A nanobody against bacterial redox-active disulfide protein 2

The surface this binder covers is a helix rich in charged side chains, together with a neighbouring, largely hydrophobic strand.

Target sequence: MLIEVFGPGCAKCETLLRNAKAAVEQSGGDHAVVKISDYAAMAARGILSTPALAIDGQLKFQGKVASPTEILDLIKA

Starting nanobody: QVQLQESGGGLVQAGGSLRVSCAASGRTFDIGLMAWFRQAPGKEREFLAAMFSRGTTRYGDSVRGRFTISRDYAKNSVDLQLDGLRPEDTAVYYCAASDYVPPLRRASLYEYWGQGTQVTVSS

Structure prediction before any mutation:
């Protein structure tokens, strides 16, 4: 799966990125994590509040910092 | 930023062993992935092994069972033990790192690279 973390580099955005990396590591699967900081890309996806997270192109949430466990549950779902 | 420095390459006879090391300096916490690649003349860079930030490891198919990636916390390095070396293992061995977790085999998506260390295996 591809996990996309959206945000311009704020503290919450960096925390979500760290949590996503931890979740991918714990999953044991061959998943990837990338960061998207382009404002046009975020607007095109309907993101109004950062940080946000998408999995395989599907927006899962915005405006919050999910824990590694919450992200791992989304990966396993 | 993150600076990577390889060491430990050299000339070795077939069947021998070497240990290559990748020392990281600068901003070194929150690195998502450190990996070893190699490049033989005229070939693409080949993924060998990766170390995740919490210690999980992954290996390329061609080196499974012969190479072992490990972390040396005292030296702040990620090492690759090269055992059972063959002439076809002759290559420049590169350390790479990413702030993210790119697809492991996609060398072009790693942000940080060392200069490489030559490993030459004689028959």
């Amino acid at each position: 799966m591809l996990i996309e973390v959206f945000g311009p580099g704020c503290a919450k955005c960096e925390t979500l990125l760290r949590n996503a990396k931890a979740a991918v590591e714990q999953s044991g699967g061959d998943h990837a994590v990338v960061k998207i900081s382009d404002y046009a890309a975020m607007a095109a996806r309907g993101i109004l509040s950062t940080p946000a997270l998408a999995i395989d192109g599907q927006l899962k949430f915005q405006g919050k910092v999910a824990s590694p466990t919450e992200i791992l549950d989304l990966i396993k779902a | 930023q993150v600076q990577l420095q390889e060491s430990g390459g050299g000339l070795v006879q077939a069947g021998g062993s070497l240990r290559v090391s990748c020392a990281a300096s600068g901003r070194t916490f929150d690195i998502g992935l450190m990996a070893w690649f190699r490049q033989a003349p005229g070939k693409e860079r080949e993924f060998l092994a990766a170390m995740f930030s919490r210690g999980t490891t992954r290996y390329g198919d061609s080196v499974r069972g012969r190479f072992t990636i490990s972390r040396d916390y005292a030296k702040n390095s990620v090492d690759l033990q090269l055992d059972g070396l063959r002439p076809e293992d002759t290559a420049v061995y590169y350390c790479a790192a990413s702030d993210y977790v790119p697809p492991l085999r996609r060398a072009s998506l790693y942000e940080y690279w060392g200069q490489g260390t030559q490993v030459t295996v004689s028959s």

Numbering runs sequentially along each chain, with no antibody scheme. All structures and outcomes here are computed, and none has been confirmed by experiment.

At the start, the binder's D30 in CDR1 forms a salt bridge with target R18, its CDR2 gathers around target E25 on the helix, and its CDR3 lies along target A32 to K35 on the strand. Every substitution is in the binder. Each variant is built on and compared with the reference, the best design so far.

1. True or false: R54L makes the nanobody a weaker predicted binder? True, it is expected to weaken. In CDR2, R54 rests against target E25 and makes a backbone hydrogen bond with it. Leucine removes a positive charge beside that acid, which may matter in this version of the loop. The variant cannot be placed reliably on the target, and R54 stays.

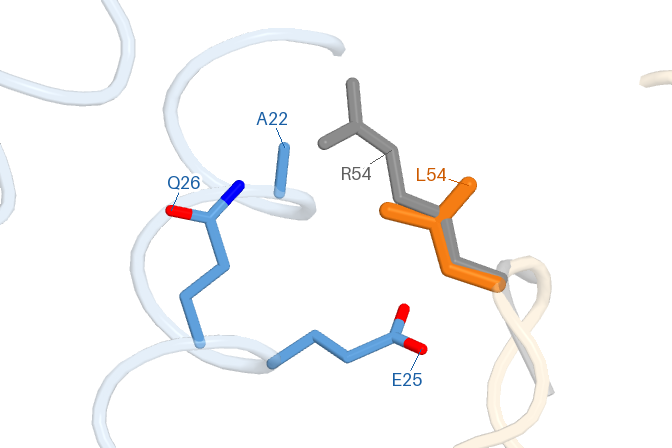
R54L beside target A22, E25 and Q26, with the old side chain gray, the new one orange and target residues blue. Dashes in these pictures mark polar contacts in a single prediction; the discussion ignores those that don't recur across predictions.

2. Does predicted binding get worse or better with S53P and V101I? Better, most likely. In CDR3, I101 keeps valine's contacts with target K21 and V33, including the backbone-to-backbone hydrogen bond with V33, and also reaches V24. CDR2 position 53 only grazes target E25 either way. Fuller hydrophobic packing or a loop stiffened by proline could each help, and both substitutions enter the reference.

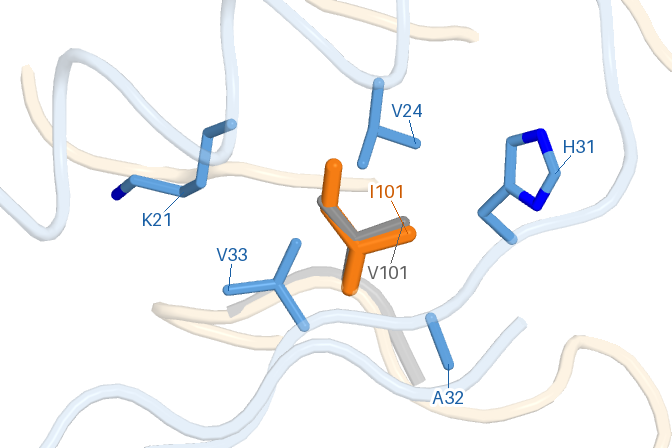
V101I with target K21, V24, A32 and V33.

3. Would F52Q count as an affinity-maturing change? No, it sharply erodes predicted affinity. The ring of F52 in CDR2 lies against target E25. Glutamine replaces that broad, flat face with a flexible polar chain, probably a poorer support, and no dependable binding arrangement emerges. F52 is kept.

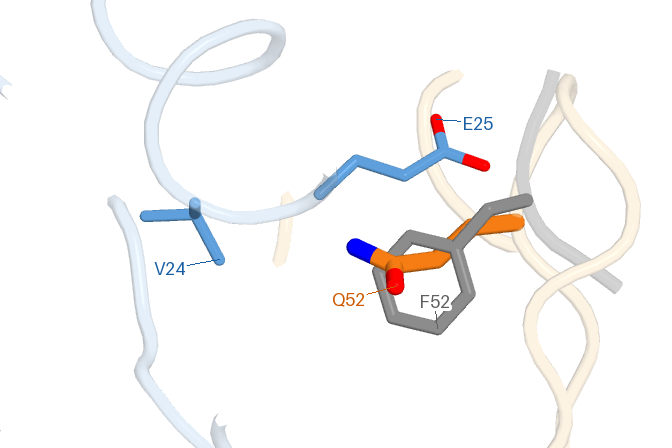
F52Q near target V24 and E25.

4. True or false: G32K weakens predicted binding? True, and by a wide margin. G32 in CDR1 just brushes target K21. Lysine plausibly brings crowding and a like charge to that spot, and the modelled complex becomes uncertain. Glycine remains.

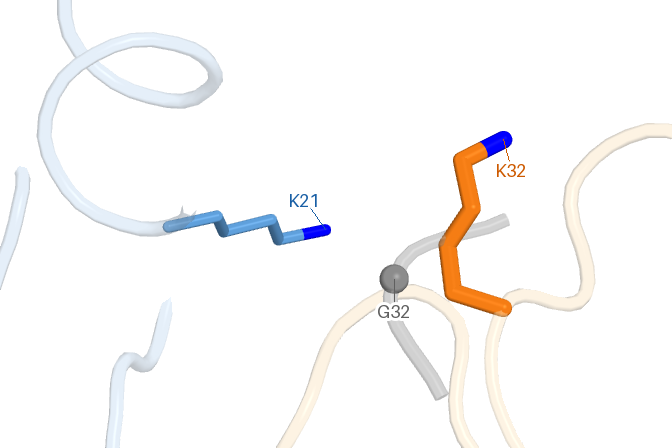
G32K near target K21.

5. Can you tell whether G55E with R105S makes predicted binding worse or better? Much worse, most likely. G55 in CDR2 makes a backbone hydrogen bond with target E25, while R105 in CDR3 has no lasting target contact. The variant has no trustworthy placement, so the harm cannot be traced to either position. The pair is dropped.

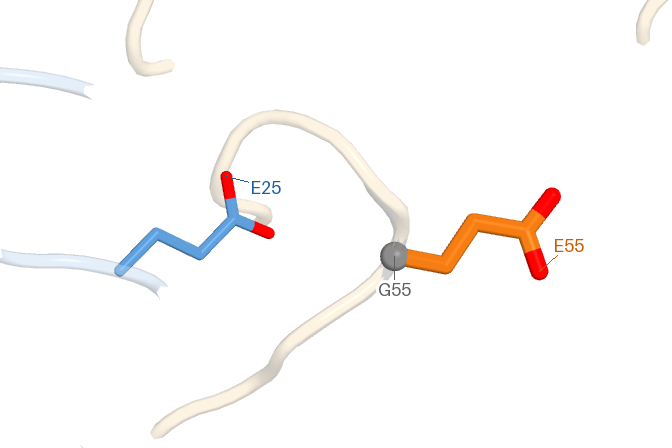
G55E near target E25, with the variant laid onto the earlier design's pose.

6. Would R54L with P102V be considered affinity-maturing? Yes, predicted affinity rises. L54 keeps the backbone hydrogen bond and packing with target E25 and adds A22 and Q26, so leucine appears to fit the helix surface. In CDR3, position 102 gives up a faint touch on target A32. Nearby, the binder's Y100 gains target V34, I101 trades V24 for A32, and P103 loses A32. R54L hurt in variant 1, so its effect seems to depend on P102V or the earlier P53 and I101. Both substitutions join the reference.

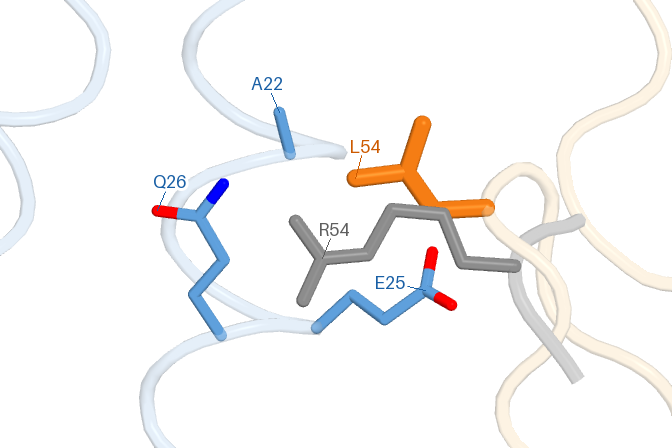
R54L with target A22, E25 and Q26.

7. True or false: L54M with Y100P gives a weaker predicted binder? True, a far weaker one. L54 covers target A22, E25 and Q26, and Y100 in CDR3 leans on target V34 and K35. Methionine is more flexible than leucine, while proline removes the aromatic ring and constrains the backbone. Either might explain why the complex is no longer modelled with confidence. Neither is kept.

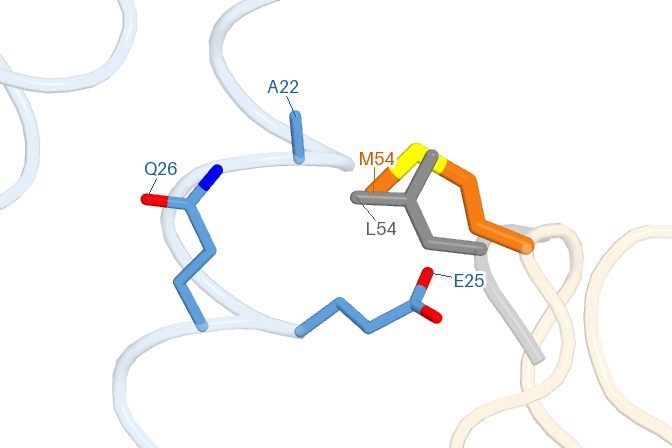
L54M beside target A22, E25 and Q26.

8. Is predicted binding worse or better with I101S? Considerably worse. I101 nestles among target K21, A32 and V33 and pairs its backbone with V33. Serine could in principle make that hydrogen bond, but it likely offers too little hydrophobic surface to hold the loop there. The placement becomes unreliable, and I101 stays.

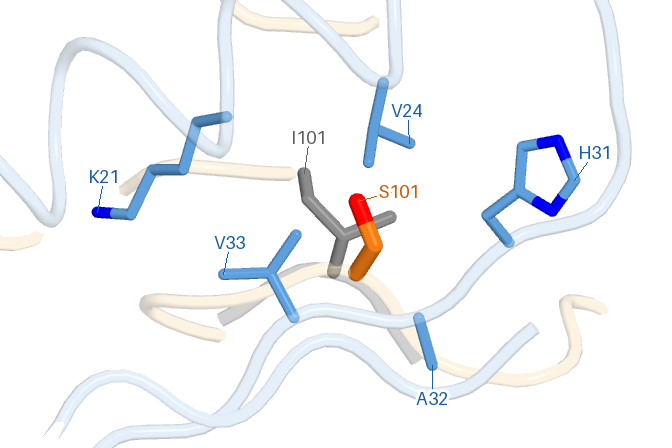
I101S among target K21, V24, A32 and V33, laid onto the earlier design's pose.

9. Does S98T qualify as affinity-maturing? Yes, computed affinity improves. Neither residue at this CDR3 position touches the target consistently, so contacts do not explain the gain. Threonine's branched side chain may steady the loop leading into the binder's D99, Y100 and I101. T98 is carried forward.

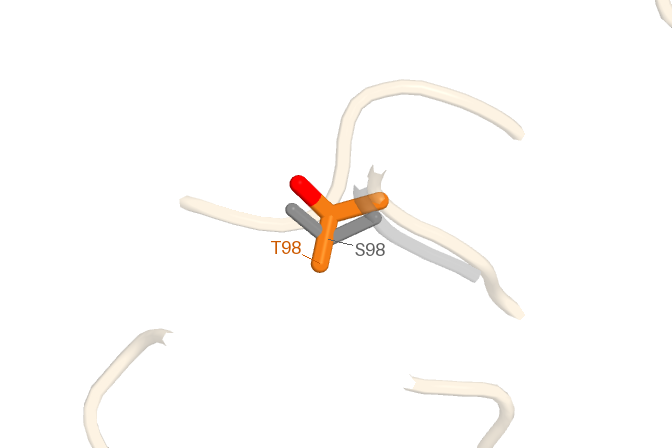
S98T, with no target residue close enough to be drawn.

10. True or false: F52I lowers predicted affinity? True, and steeply. Isoleucine is still hydrophobic, yet with it in place of the ring against target E25, no convincing complex is found. Together with F52Q, this suggests that the ring's size and shape matter beyond its greasiness. The reference is unchanged.

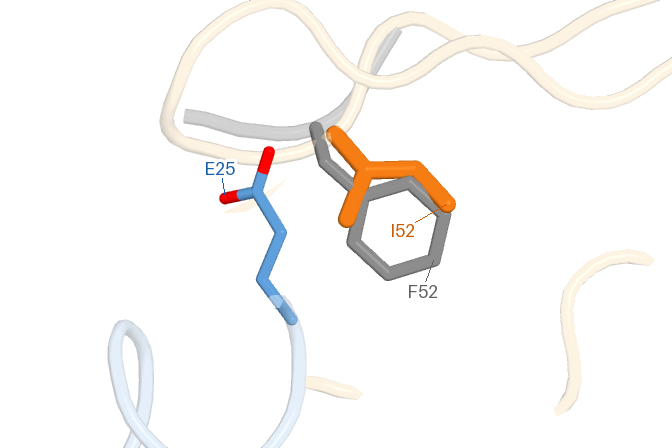
F52I near target E25, laid onto the earlier design's pose.

11. Do T56Y and I101Y make predicted binding worse or better? Far worse, most likely. T56 in CDR2 sits against target E25 and hydrogen bonds to it through both backbone and side chain, while I101 fits against target K21, A32 and V33. Tyrosine may be too bulky at either site, and the binder's position becomes doubtful. Both are discarded.

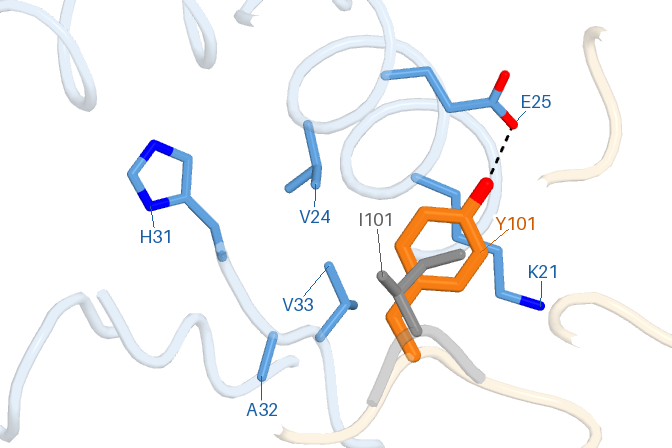
I101Y with target K21, V24, E25, A32 and V33.

12. Would T56S with D99S be an affinity-maturing pair? No, predicted affinity falls a long way. S56 retains the hydrogen bonds and packing with target E25, and S99 in CDR3 retains the backbone hydrogen bond with target K21, so the contacts do not account for the drop. Losing threonine's methyl group, or the negative charge near K21, could be responsible. T56 and D99 remain.

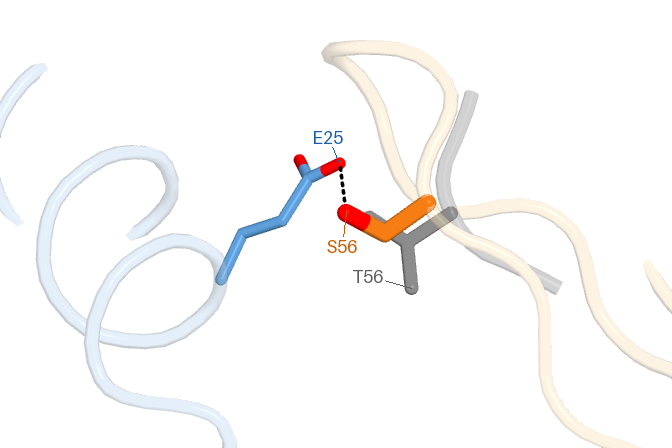
T56S beside target E25.

13. True or false: G55E with S108D makes a weaker predicted binder? False, it is expected to be stronger. E55 keeps the backbone hydrogen bond with target E25, and CDR3 position 108 has no regular target contact before or after, leaving the gain unexplained. Glutamate at 55 is evidently tolerated here, so the loss in variant 5 may reflect R105S or the earlier background. Both substitutions pass into the reference.

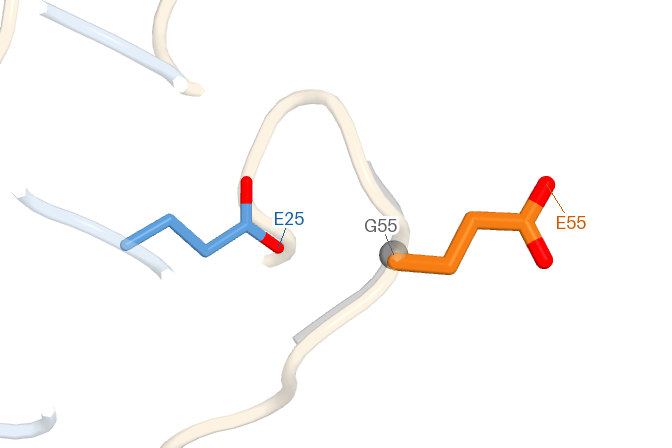
G55E beside target E25.

14. Can you tell whether L54S leaves predicted binding worse or better? Much worse, most likely. Serine is probably too short and polar to cover target A22, E25 and Q26 as leucine does, and the variant settles into no reliable position. L54 is retained.

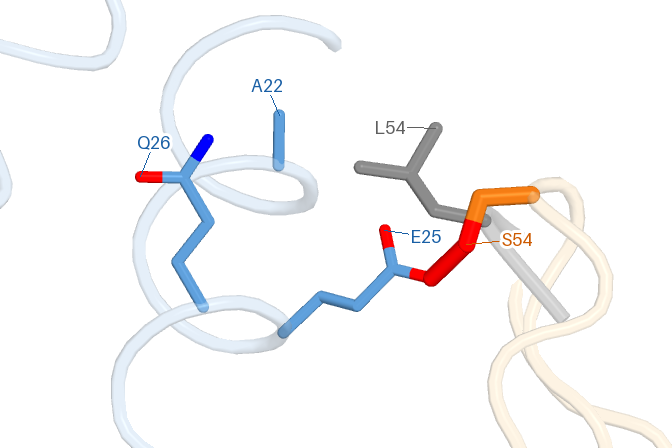
L54S with target A22, E25 and Q26.

15. Would D30N with F52L mature affinity? No, they greatly erode it in the prediction. D30 lies near the like charge of target E14, but forms the salt bridge with R18 and a backbone hydrogen bond with K21. Asparagine cannot make a salt bridge, and leucine removes the ring against target E25. The complex turns uncertain, though losing that ring was already costly alone, so D30's share is unknown. Neither is adopted.

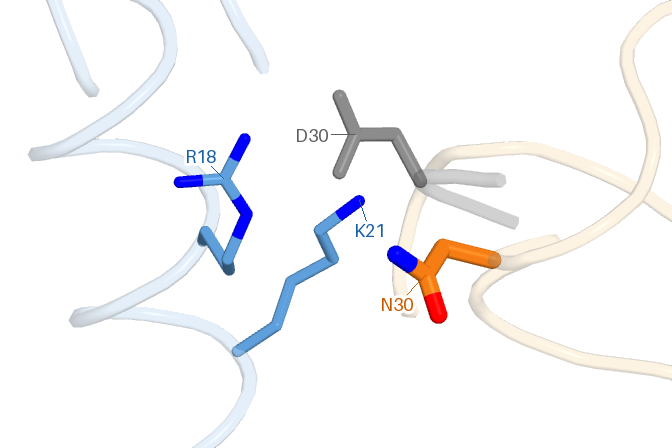
D30N near target R18 and K21, laid onto the earlier design's pose.

16. True or false: F52R with Y100I weakens predicted binding? True, severely. Arginine might pair with target E25, but it displaces the F52 ring. Isoleucine has less reach than Y100, which spans target L17, V34 and K35. With both rings gone, no credible placement emerges and their roles cannot be separated. The reference stands.

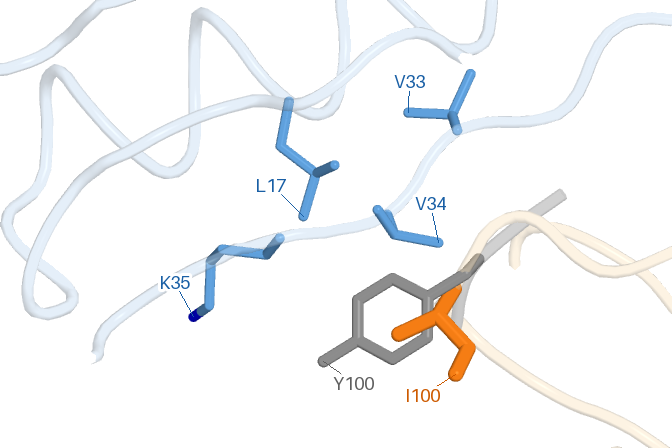
Y100I near target L17, V34 and K35, laid onto the earlier design's pose.

17. Is predicted binding worse or better with P53A and L104A? Far worse, most likely. P53 only skims target K21 and E25, and L104 in CDR3 makes no persistent target contact. Direct contacts therefore say little about why the modelled complex becomes unreliable, though either residue may support its loop's shape. Both substitutions are set aside.

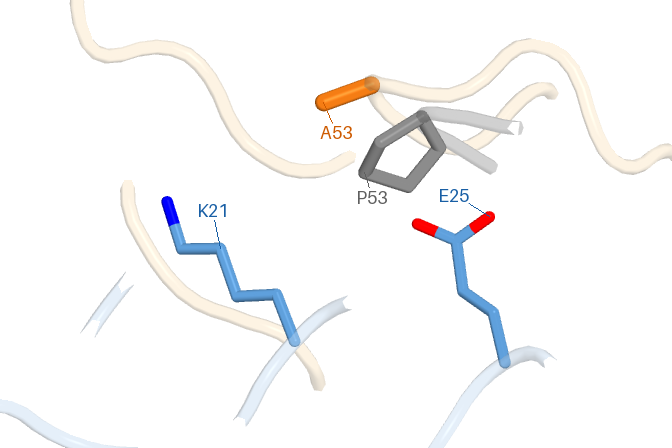
P53A near target K21 and E25.

The best design is variant 13, which carries S53P, R54L, G55E, S98T, V101I, P102V and S108D. Its interface is modelled with confidence, and its predicted binding is far better than the starting nanobody's.

Final sequence: QVQLQESGGGLVQAGGSLRVSCAASGRTFDIGLMAWFRQAPGKEREFLAAMFPLETTRYGDSVRGRFTISRDYAKNSVDLQLDGLRPEDTAVYYCAATDYIVPLRRADLYEYWGQGTQVTVSS

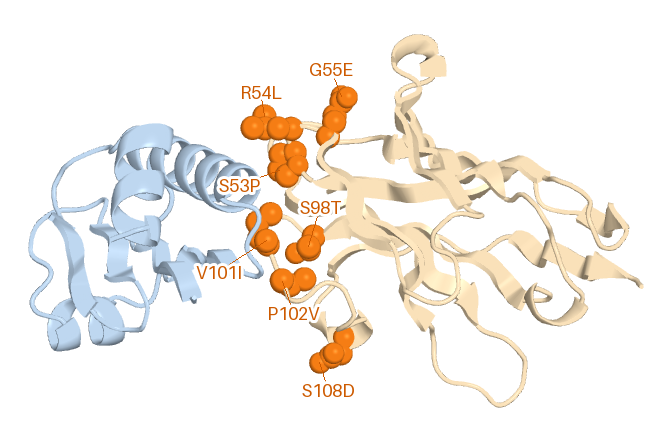
The final complex, with the target pale blue, the binder pale orange and side chains that differ from the start as orange spheres.

What does this target want from a binder? On the helix, the predictions favor surrounding target E25 with an aromatic ring at binder position 52 and hydrogen bonds from 54 to 56, keeping threonine at 56. Leucine at 54 extends the cover to target A22 and Q26, given suitable surrounding loops. The best design also keeps the binder's D30 paired with target R18, and D99 near target K21.

On the strand, they favor a branched hydrophobic residue at binder position 101, with its backbone bonded to target V33, and retain Y100 across target L17, V34 and K35. Threonine at 98 helps without steady contact, while P53, E55, V102 and D108 are supported only in combination.

The predictions argue against losing the ring at 52, putting small polar residues at 54 or 101, and replacing the binder's G32 with lysine. They also caution against trimming side chains merely because their contacts look minor or easy to preserve.